The starting design is an antibody Fv against a bacterial DNA-binding protein of the YbaB/EbfC family. Its long CDR-H3 runs alongside a target strand, while the light chain rests against a neighbouring helix.

Target: MFDKLKKLKQLKQIRDSVGGEKVEVLDQGVKVIINGQMQIQEIKLNSELSTEDQERILKDLINRAMSQIQMKIASKVSGMTGFGM

Starting design: VH: QVQLQESGPGLVKPSETLSLTCTVSGGSIKYQYWNWIRQPPGKGLEWIGYVYSSDSTNYNPSLKSRVSVSVDTSKNQFSLNLGSVTAADTAVYYCARAWKIVIKSDDSYSSLTAAYWGQGTLVTVSS VL: QSALTQPASVSGSPGQSITISCTGTSSDIGRYGLVSWYQQHPGKAPKLMIYDVSNRPSGVSNRFSGSKSGNTASLTISGLQAEDEADYYCSSHDSGDDIVFGGGTKLTVL

A model of the two together, with the target as the first chain:
Amino acid sequence: MFDKLKKLKQLKQIRDSVGGEKVEVLDQGVKVIINGQMQIQEIKLNSELSTEDQERILKDLINRAMSQIQMKIASKVSGMTGFGM
Amino acid sequence: QVQLQESGPGLVKPSETLSLTCTVSGGSIKYQYWNWIRQPPGKGLEWIGYVYSSDSTNYNPSLKSRVSVSVDTSKNQFSLNLGSVTAADTAVYYCARAWKIVIKSDDSYSSLTAAYWGQGTLVTVSS
Amino acid sequence: QSALTQPASVSGSPGQSITISCTGTSSDIGRYGLVSWYQQHPGKAPKLMIYDVSNRPSGVSNRFSGSKSGNTASLTISGLQAEDEADYYCSSHDSGDDIVFGGGTKLTVL
């Protein structure tokens, strides 16, 4: 009982810490912001670029933002719990 | 797709200026990070610097006093000038297009990745 | 001298896996995931194999994978083939608006 309750408290603390994390990535006036729950919070486009270029850059930025937030979450979780990565 | 080709003299005398041009085909020169990178024979890679579009530059601090990179948009080319050369400047010179990313999180940070490379041209500095 | 440390050489047999290390600091590799790996065959230009620690550009075999732990990035090549014999460079940054290369690692396939 208490062992499970302690683990639930730990998981809630991790969730709360992760939910506050975000990463903003920018290239050529295109911006993506993603949070620790993998939700895209903002996309900004650059109307000076062609539609094809905006699509290519946005796809790249989303993938890079996901990579960066995942690494940030993994580092933070590892530091908080001794969870083992 | 995008192709890069270096051109210029293969032999430069000491104390003179090394000048190279990179011709870009298959894409616009605007909104891209155009880099020069060199490799002395048998040695590793050294980043020289870039120009962004036509007006923003950044250079390796160890070379900054001797280097300039510029763009000629009418010819879809960018160029390297390296002044006061010595034998230590003998190298294969590459032009490259880099991807840049700016990351803002707890702080602000940026980085470059050389995604597309020319074939390289050897420049020898010798009297 | 380079701020990124790589072993001078590594070797492996066909079919095996090998790992090339790239050690930096908490202000470069240990900070954001911004490590790239380049393959260079003799007489050829470098080719981008990995960016952002673990991302493969289109056309790069999934035998190449990247990772990092703390201040050390790693390139792993599985199922070694003769054509994998080349020089490998990691890169990161110093001031954030530059490219800093490691010293390079010569991979020999025996």

Binder residues carry H: or L: for the heavy or light chain, and target residues have no prefix. Numbering is sequential along each chain. All structures and binding effects here are computed predictions, not laboratory measurements.

Along the strand, H:V102 and H:K104 form backbone hydrogen bonds with L26 and E24, respectively. On the helix, R64 lies against H:I101 and L:Y51 and makes a salt bridge with L:D52. Each candidate is built on the best design so far, the template, and compared with it.

The first candidate is H:W99T, replacing a CDR-H3 tryptophan that only grazes R64. The change is predicted to be neutral and is not kept. The threonine just reaches D27, where H:I101 also settles, while H:S105 loses its hydrogen bond to K72. The large ring apparently contributes little.

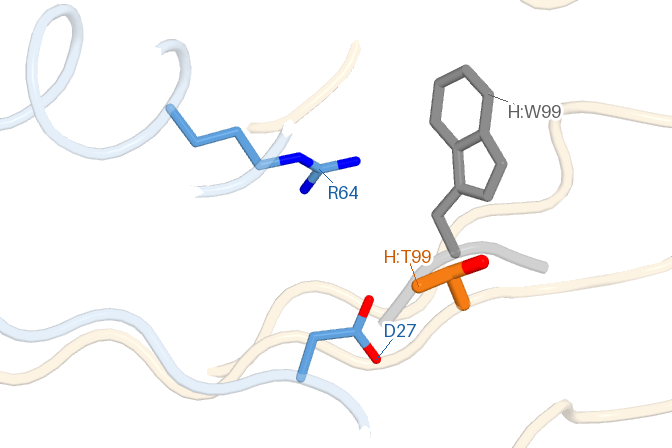
H:W99T beside D27 and R64, with the old side chain gray, the new one orange and target residues blue. Dashes in these pictures mark polar contacts in a single prediction; the text goes by what most predictions agree on, which may be fewer bonds.

The next candidate combines H:W99T with H:Q32S, H:V102I and L:G33N. In the template, H:Q32 brushes Q28 and R56, H:V102 leans on L26, and the L:G33 backbone hydrogen-bonds to Q68. Predicted affinity is higher, and all four changes enter the template.

H:I102 now makes its backbone bond with E24 and lies against both E24 and L26. L:N33 keeps the Q68 bond and adds contact with M71, and H:T113 gains a hydrogen bond to R64. The added packing may explain the gain, but no single change can be credited.

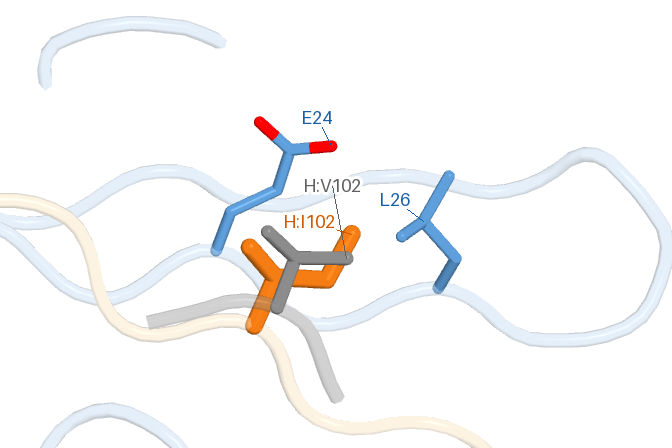
H:V102I with E24 and L26, the old binder laid onto the new pose.

H:S32A removes the hydroxyl from a CDR-H1 serine that lightly touches D27 and Q28. Predicted affinity is about the same, so the serine stays. Alanine makes no lasting contact, suggesting that those light touches matter little.

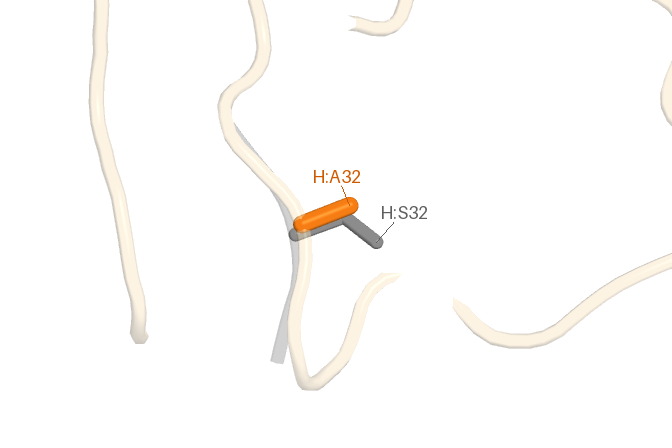
H:S32A, with the old binder laid onto the new pose and no target residue close enough to draw.

In CDR-L2, L:D52I replaces the aspartate that forms a salt bridge with R64 and a hydrogen bond to Q68. This candidate scores below the template and is dropped. Isoleucine lies against R64, S67, Q68 and M71, but both polar bonds vanish, as do the contacts of H:I101 and H:T113 with R64. Hydrophobic packing seems a poor substitute for a charge that holds the arginine in place.

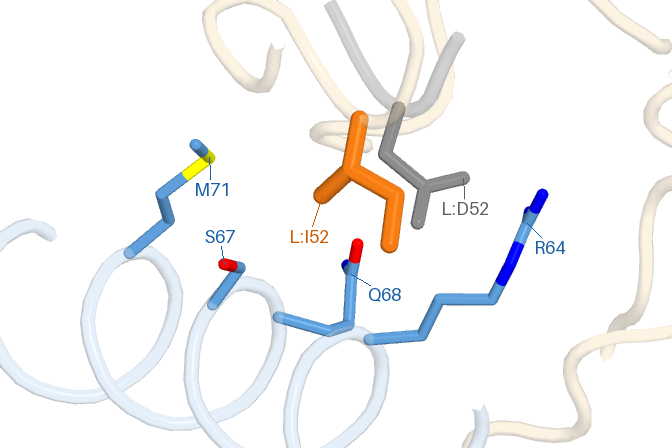
L:D52I among R64, S67, Q68 and M71.

Another candidate brings together H:R97Q, H:I103T, L:L34P and L:N55D. H:R97 has a salt bridge with D27, L:N55 hydrogen-bonds to S67, H:I103 skims K22, V23 and Q68, and L:L34 grazes Q68. The result is a large predicted loss, and none is kept. No reliable pose emerges, so the lost salt bridge and proline's backbone constraint are only possible causes.

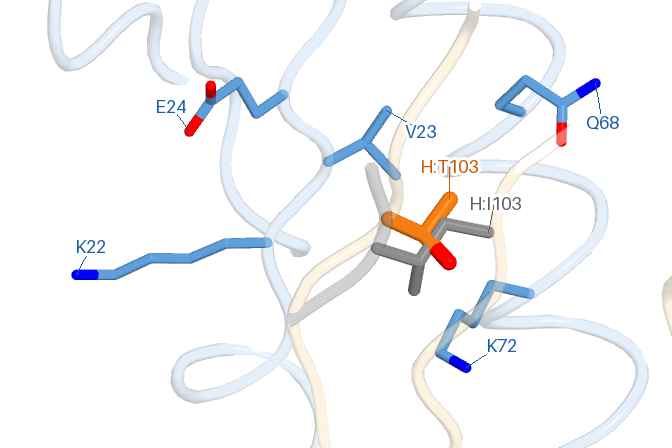
H:I103T with K22, V23, E24, Q68 and K72.

H:K104Y changes a CDR-H3 lysine that now pairs with the K22 backbone and forms a salt bridge with E24. It is predicted to be beneficial and joins the template. Tyrosine keeps the backbone bond, rests on K22 and E24, and hydrogen-bonds to E24. Packing also appears between H:Y52 and L26, H:T99 and D27, and H:I103 and V23. Lysine and glutamate have nonpolar stems, and covering them with a ring may be worth more than an exposed ion pair.

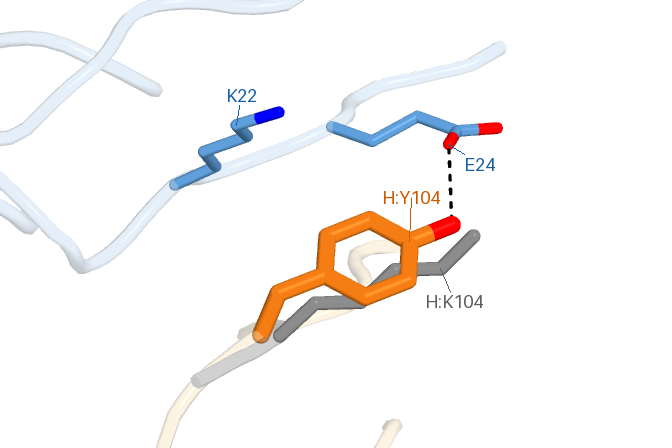
H:K104Y next to K22 and E24.

Next come four phenylalanines: H:Y52F, H:Y104F, H:Y109F and L:D52F. H:Y52 touches L26, H:Y104 engages K22 and E24, H:Y109 has no stable contact, and L:D52 holds R64 and Q68. Predicted affinity is far lower, and the template stands. The complex cannot be placed with confidence. Losing the aspartate is a plausible cause given L:D52I, though the missing hydroxyls may contribute.

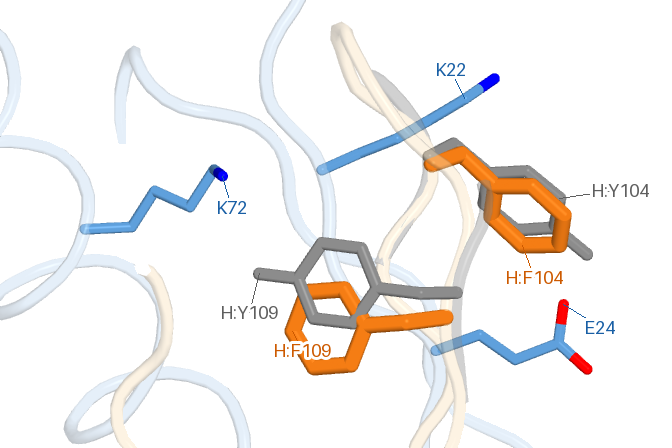
H:Y104F and H:Y109F with K22, E24 and K72.

H:I103N puts an amide where isoleucine rests against V23. The change is predicted to be deleterious and is discarded. Asparagine instead contacts and hydrogen-bonds to K72, while H:S105 comes away from E21. The new bond probably does not repay the lost hydrophobic contact with the strand.

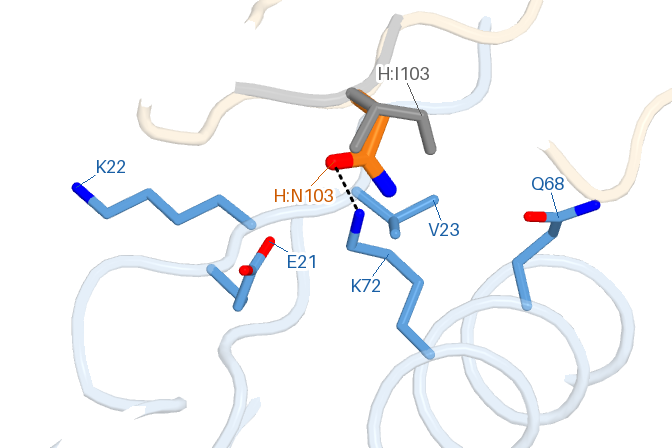
H:I103N with E21, K22, V23, Q68 and K72.

With H:Y104R, a positive charge replaces the ring covering K22 and E24. It scores below the template, so tyrosine stays. Arginine retains the backbone bond and forms a salt bridge with E24, but the ring's packing goes, as does that of H:Y52 on L26. As with lysine, charge pairing appears less useful here than aromatic coverage.

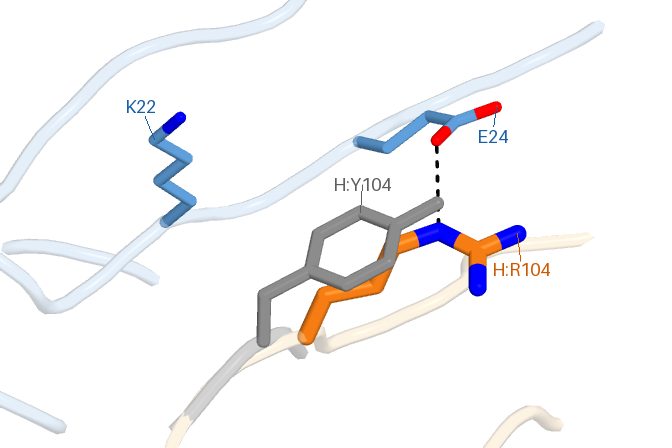
H:Y104R beside K22 and E24.

The following candidate carries H:K100D, H:I101F, L:D52N and L:N55Y. H:K100 pairs with the L26 backbone, and H:I101 sits between strand and helix against V23, V25, R64 and Q68. L:D52 bonds to R64 and Q68, while L:N55 just reaches S67. The set is predicted to be strongly deleterious and is left behind. Without a dependable pose, the candidates for blame include crowding by phenylalanine, a new acid near D27 and the loss of R64's charged partner.

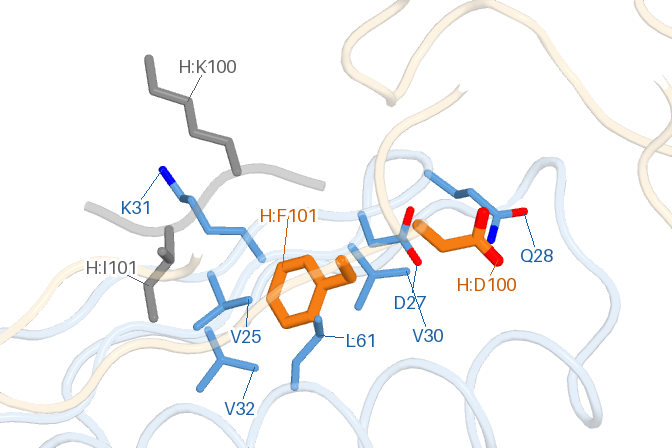
H:I101F and H:K100D laid onto the earlier design's pose, with target residues including V25, D27, Q28 and L61.

Three of those sites recur in H:K100G, H:I101M, L:Y51F and L:N55Q, the addition being the framework tyrosine against R64. Predicted affinity is lower, and the template is unchanged. Glycine, methionine and phenylalanine all preserve their predecessors' contacts, and L:Q55 adds a hydrogen bond to S67. H:Y31 loses a backbone bond to G29, but the contacts do not clearly explain the result.

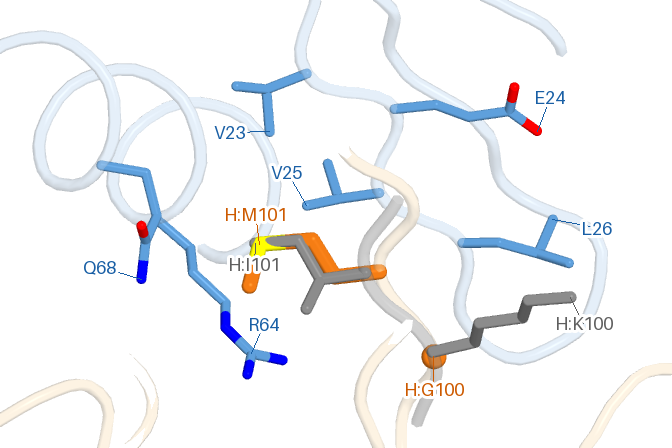
H:I101M and H:K100G with V23, E24, V25, L26, R64 and Q68.

In CDR-L1, L:N33T replaces the asparagine that lies against M71 and bonds to Q68 through its backbone. This single change gives a large predicted loss and is rejected. Threonine holds no steady contact with the target. Glycine and asparagine both support the Q68 bond and readily adopt backbone angles that are difficult for beta-branched residues, so loop shape may be the reason.

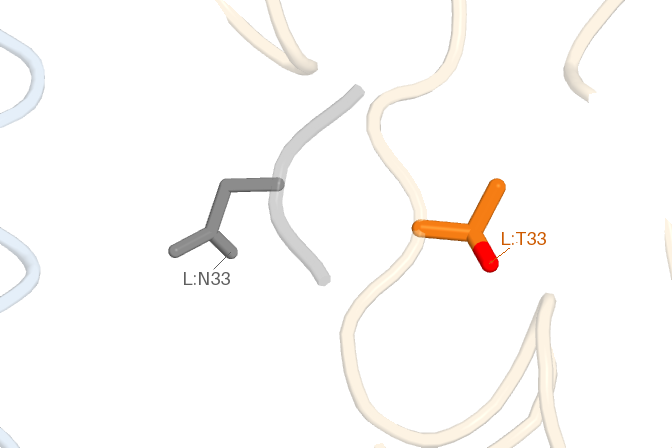
L:N33T, with the old binder laid onto the new pose and no target residue within drawing range.

H:Y31E changes a CDR-H1 tyrosine that makes backbone bonds with Q28 and G29 and rests against both of them and N46. There is a predicted gain, and glutamate enters the template. It retains both backbone bonds and the G29 packing while adding a salt bridge with K44. That ion pair likely outweighs the ring contacts given up.

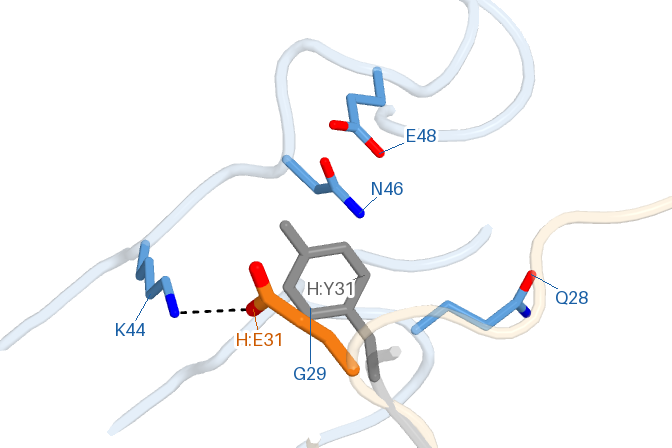
H:Y31E with Q28, G29, K44, N46 and E48.

A further candidate combines H:S28Y, H:T99D, H:K100F and L:D52T. Beforehand, H:S28 grazes E48, H:T99 leans on D27, H:K100 pairs with L26, and L:D52 engages R64 and Q68. It scores far below the template and is set aside. No trustworthy pose is found. Repulsion between H:D99 and D27 and the missing R64 salt bridge are reasonable suspects, though neither is isolated.

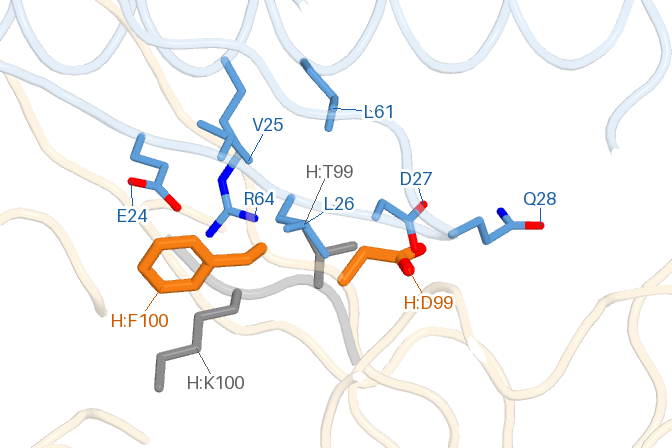
H:K100F and H:T99D laid onto the earlier design's pose, with target residues including L26, D27, L61 and R64.

H:Y52P puts proline in place of the CDR-H2 tyrosine touching L26. Predicted affinity hardly moves, and tyrosine is retained. Proline has no persistent contact, so this packing seems dispensable, perhaps because H:Y33 also covers L26.

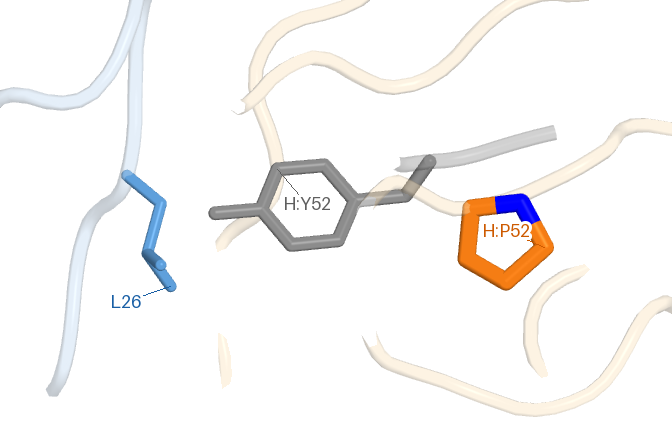
H:Y52P beside L26.

The best design is the template left by H:Y31E, which also carries H:Q32S, H:W99T, H:V102I, H:K104Y and L:G33N. Its predicted affinity is far higher than the starting design's, and its interface is modelled with confidence.

Final design: VH: QVQLQESGPGLVKPSETLSLTCTVSGGSIKESYWNWIRQPPGKGLEWIGYVYSSDSTNYNPSLKSRVSVSVDTSKNQFSLNLGSVTAADTAVYYCARATKIIIYSDDSYSSLTAAYWGQGTLVTVSS VL: QSALTQPASVSGSPGQSITISCTGTSSDIGRYNLVSWYQQHPGKAPKLMIYDVSNRPSGVSNRFSGSKSGNTASLTISGLQAEDEADYYCSSHDSGDDIVFGGGTKLTVL

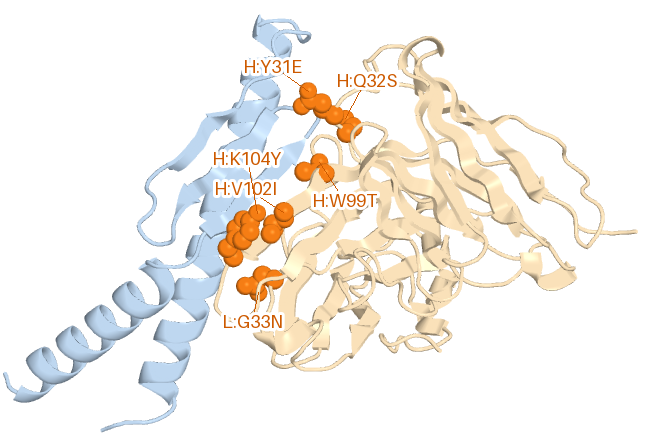
The final complex, with the target pale blue, the binder pale orange and side chains that differ from the start as orange spheres.

The predictions favor a CDR-H3 that pairs with the target strand, using the backbones of H:K100, H:I102 and H:Y104 against L26, E24 and K22. Hydrophobic H:I101 and H:I103 cover the valines there, and tyrosine is preferred to either lysine or arginine at H:104. On the helix, they favor aspartate at L:52 for R64 and Q68, supported by L:Y51 and H:T113, and asparagine at L:33 for Q68 and M71. In CDR-H1, complementary charges suit the target, with H:E31 facing K44 and H:K30 facing E48.

H:32, H:52 and H:99 tolerate the single changes tried. The predictions argue against removing the acid at L:52, placing threonine at L:33, or trading the hydrophobic side chain at H:103 for a polar one.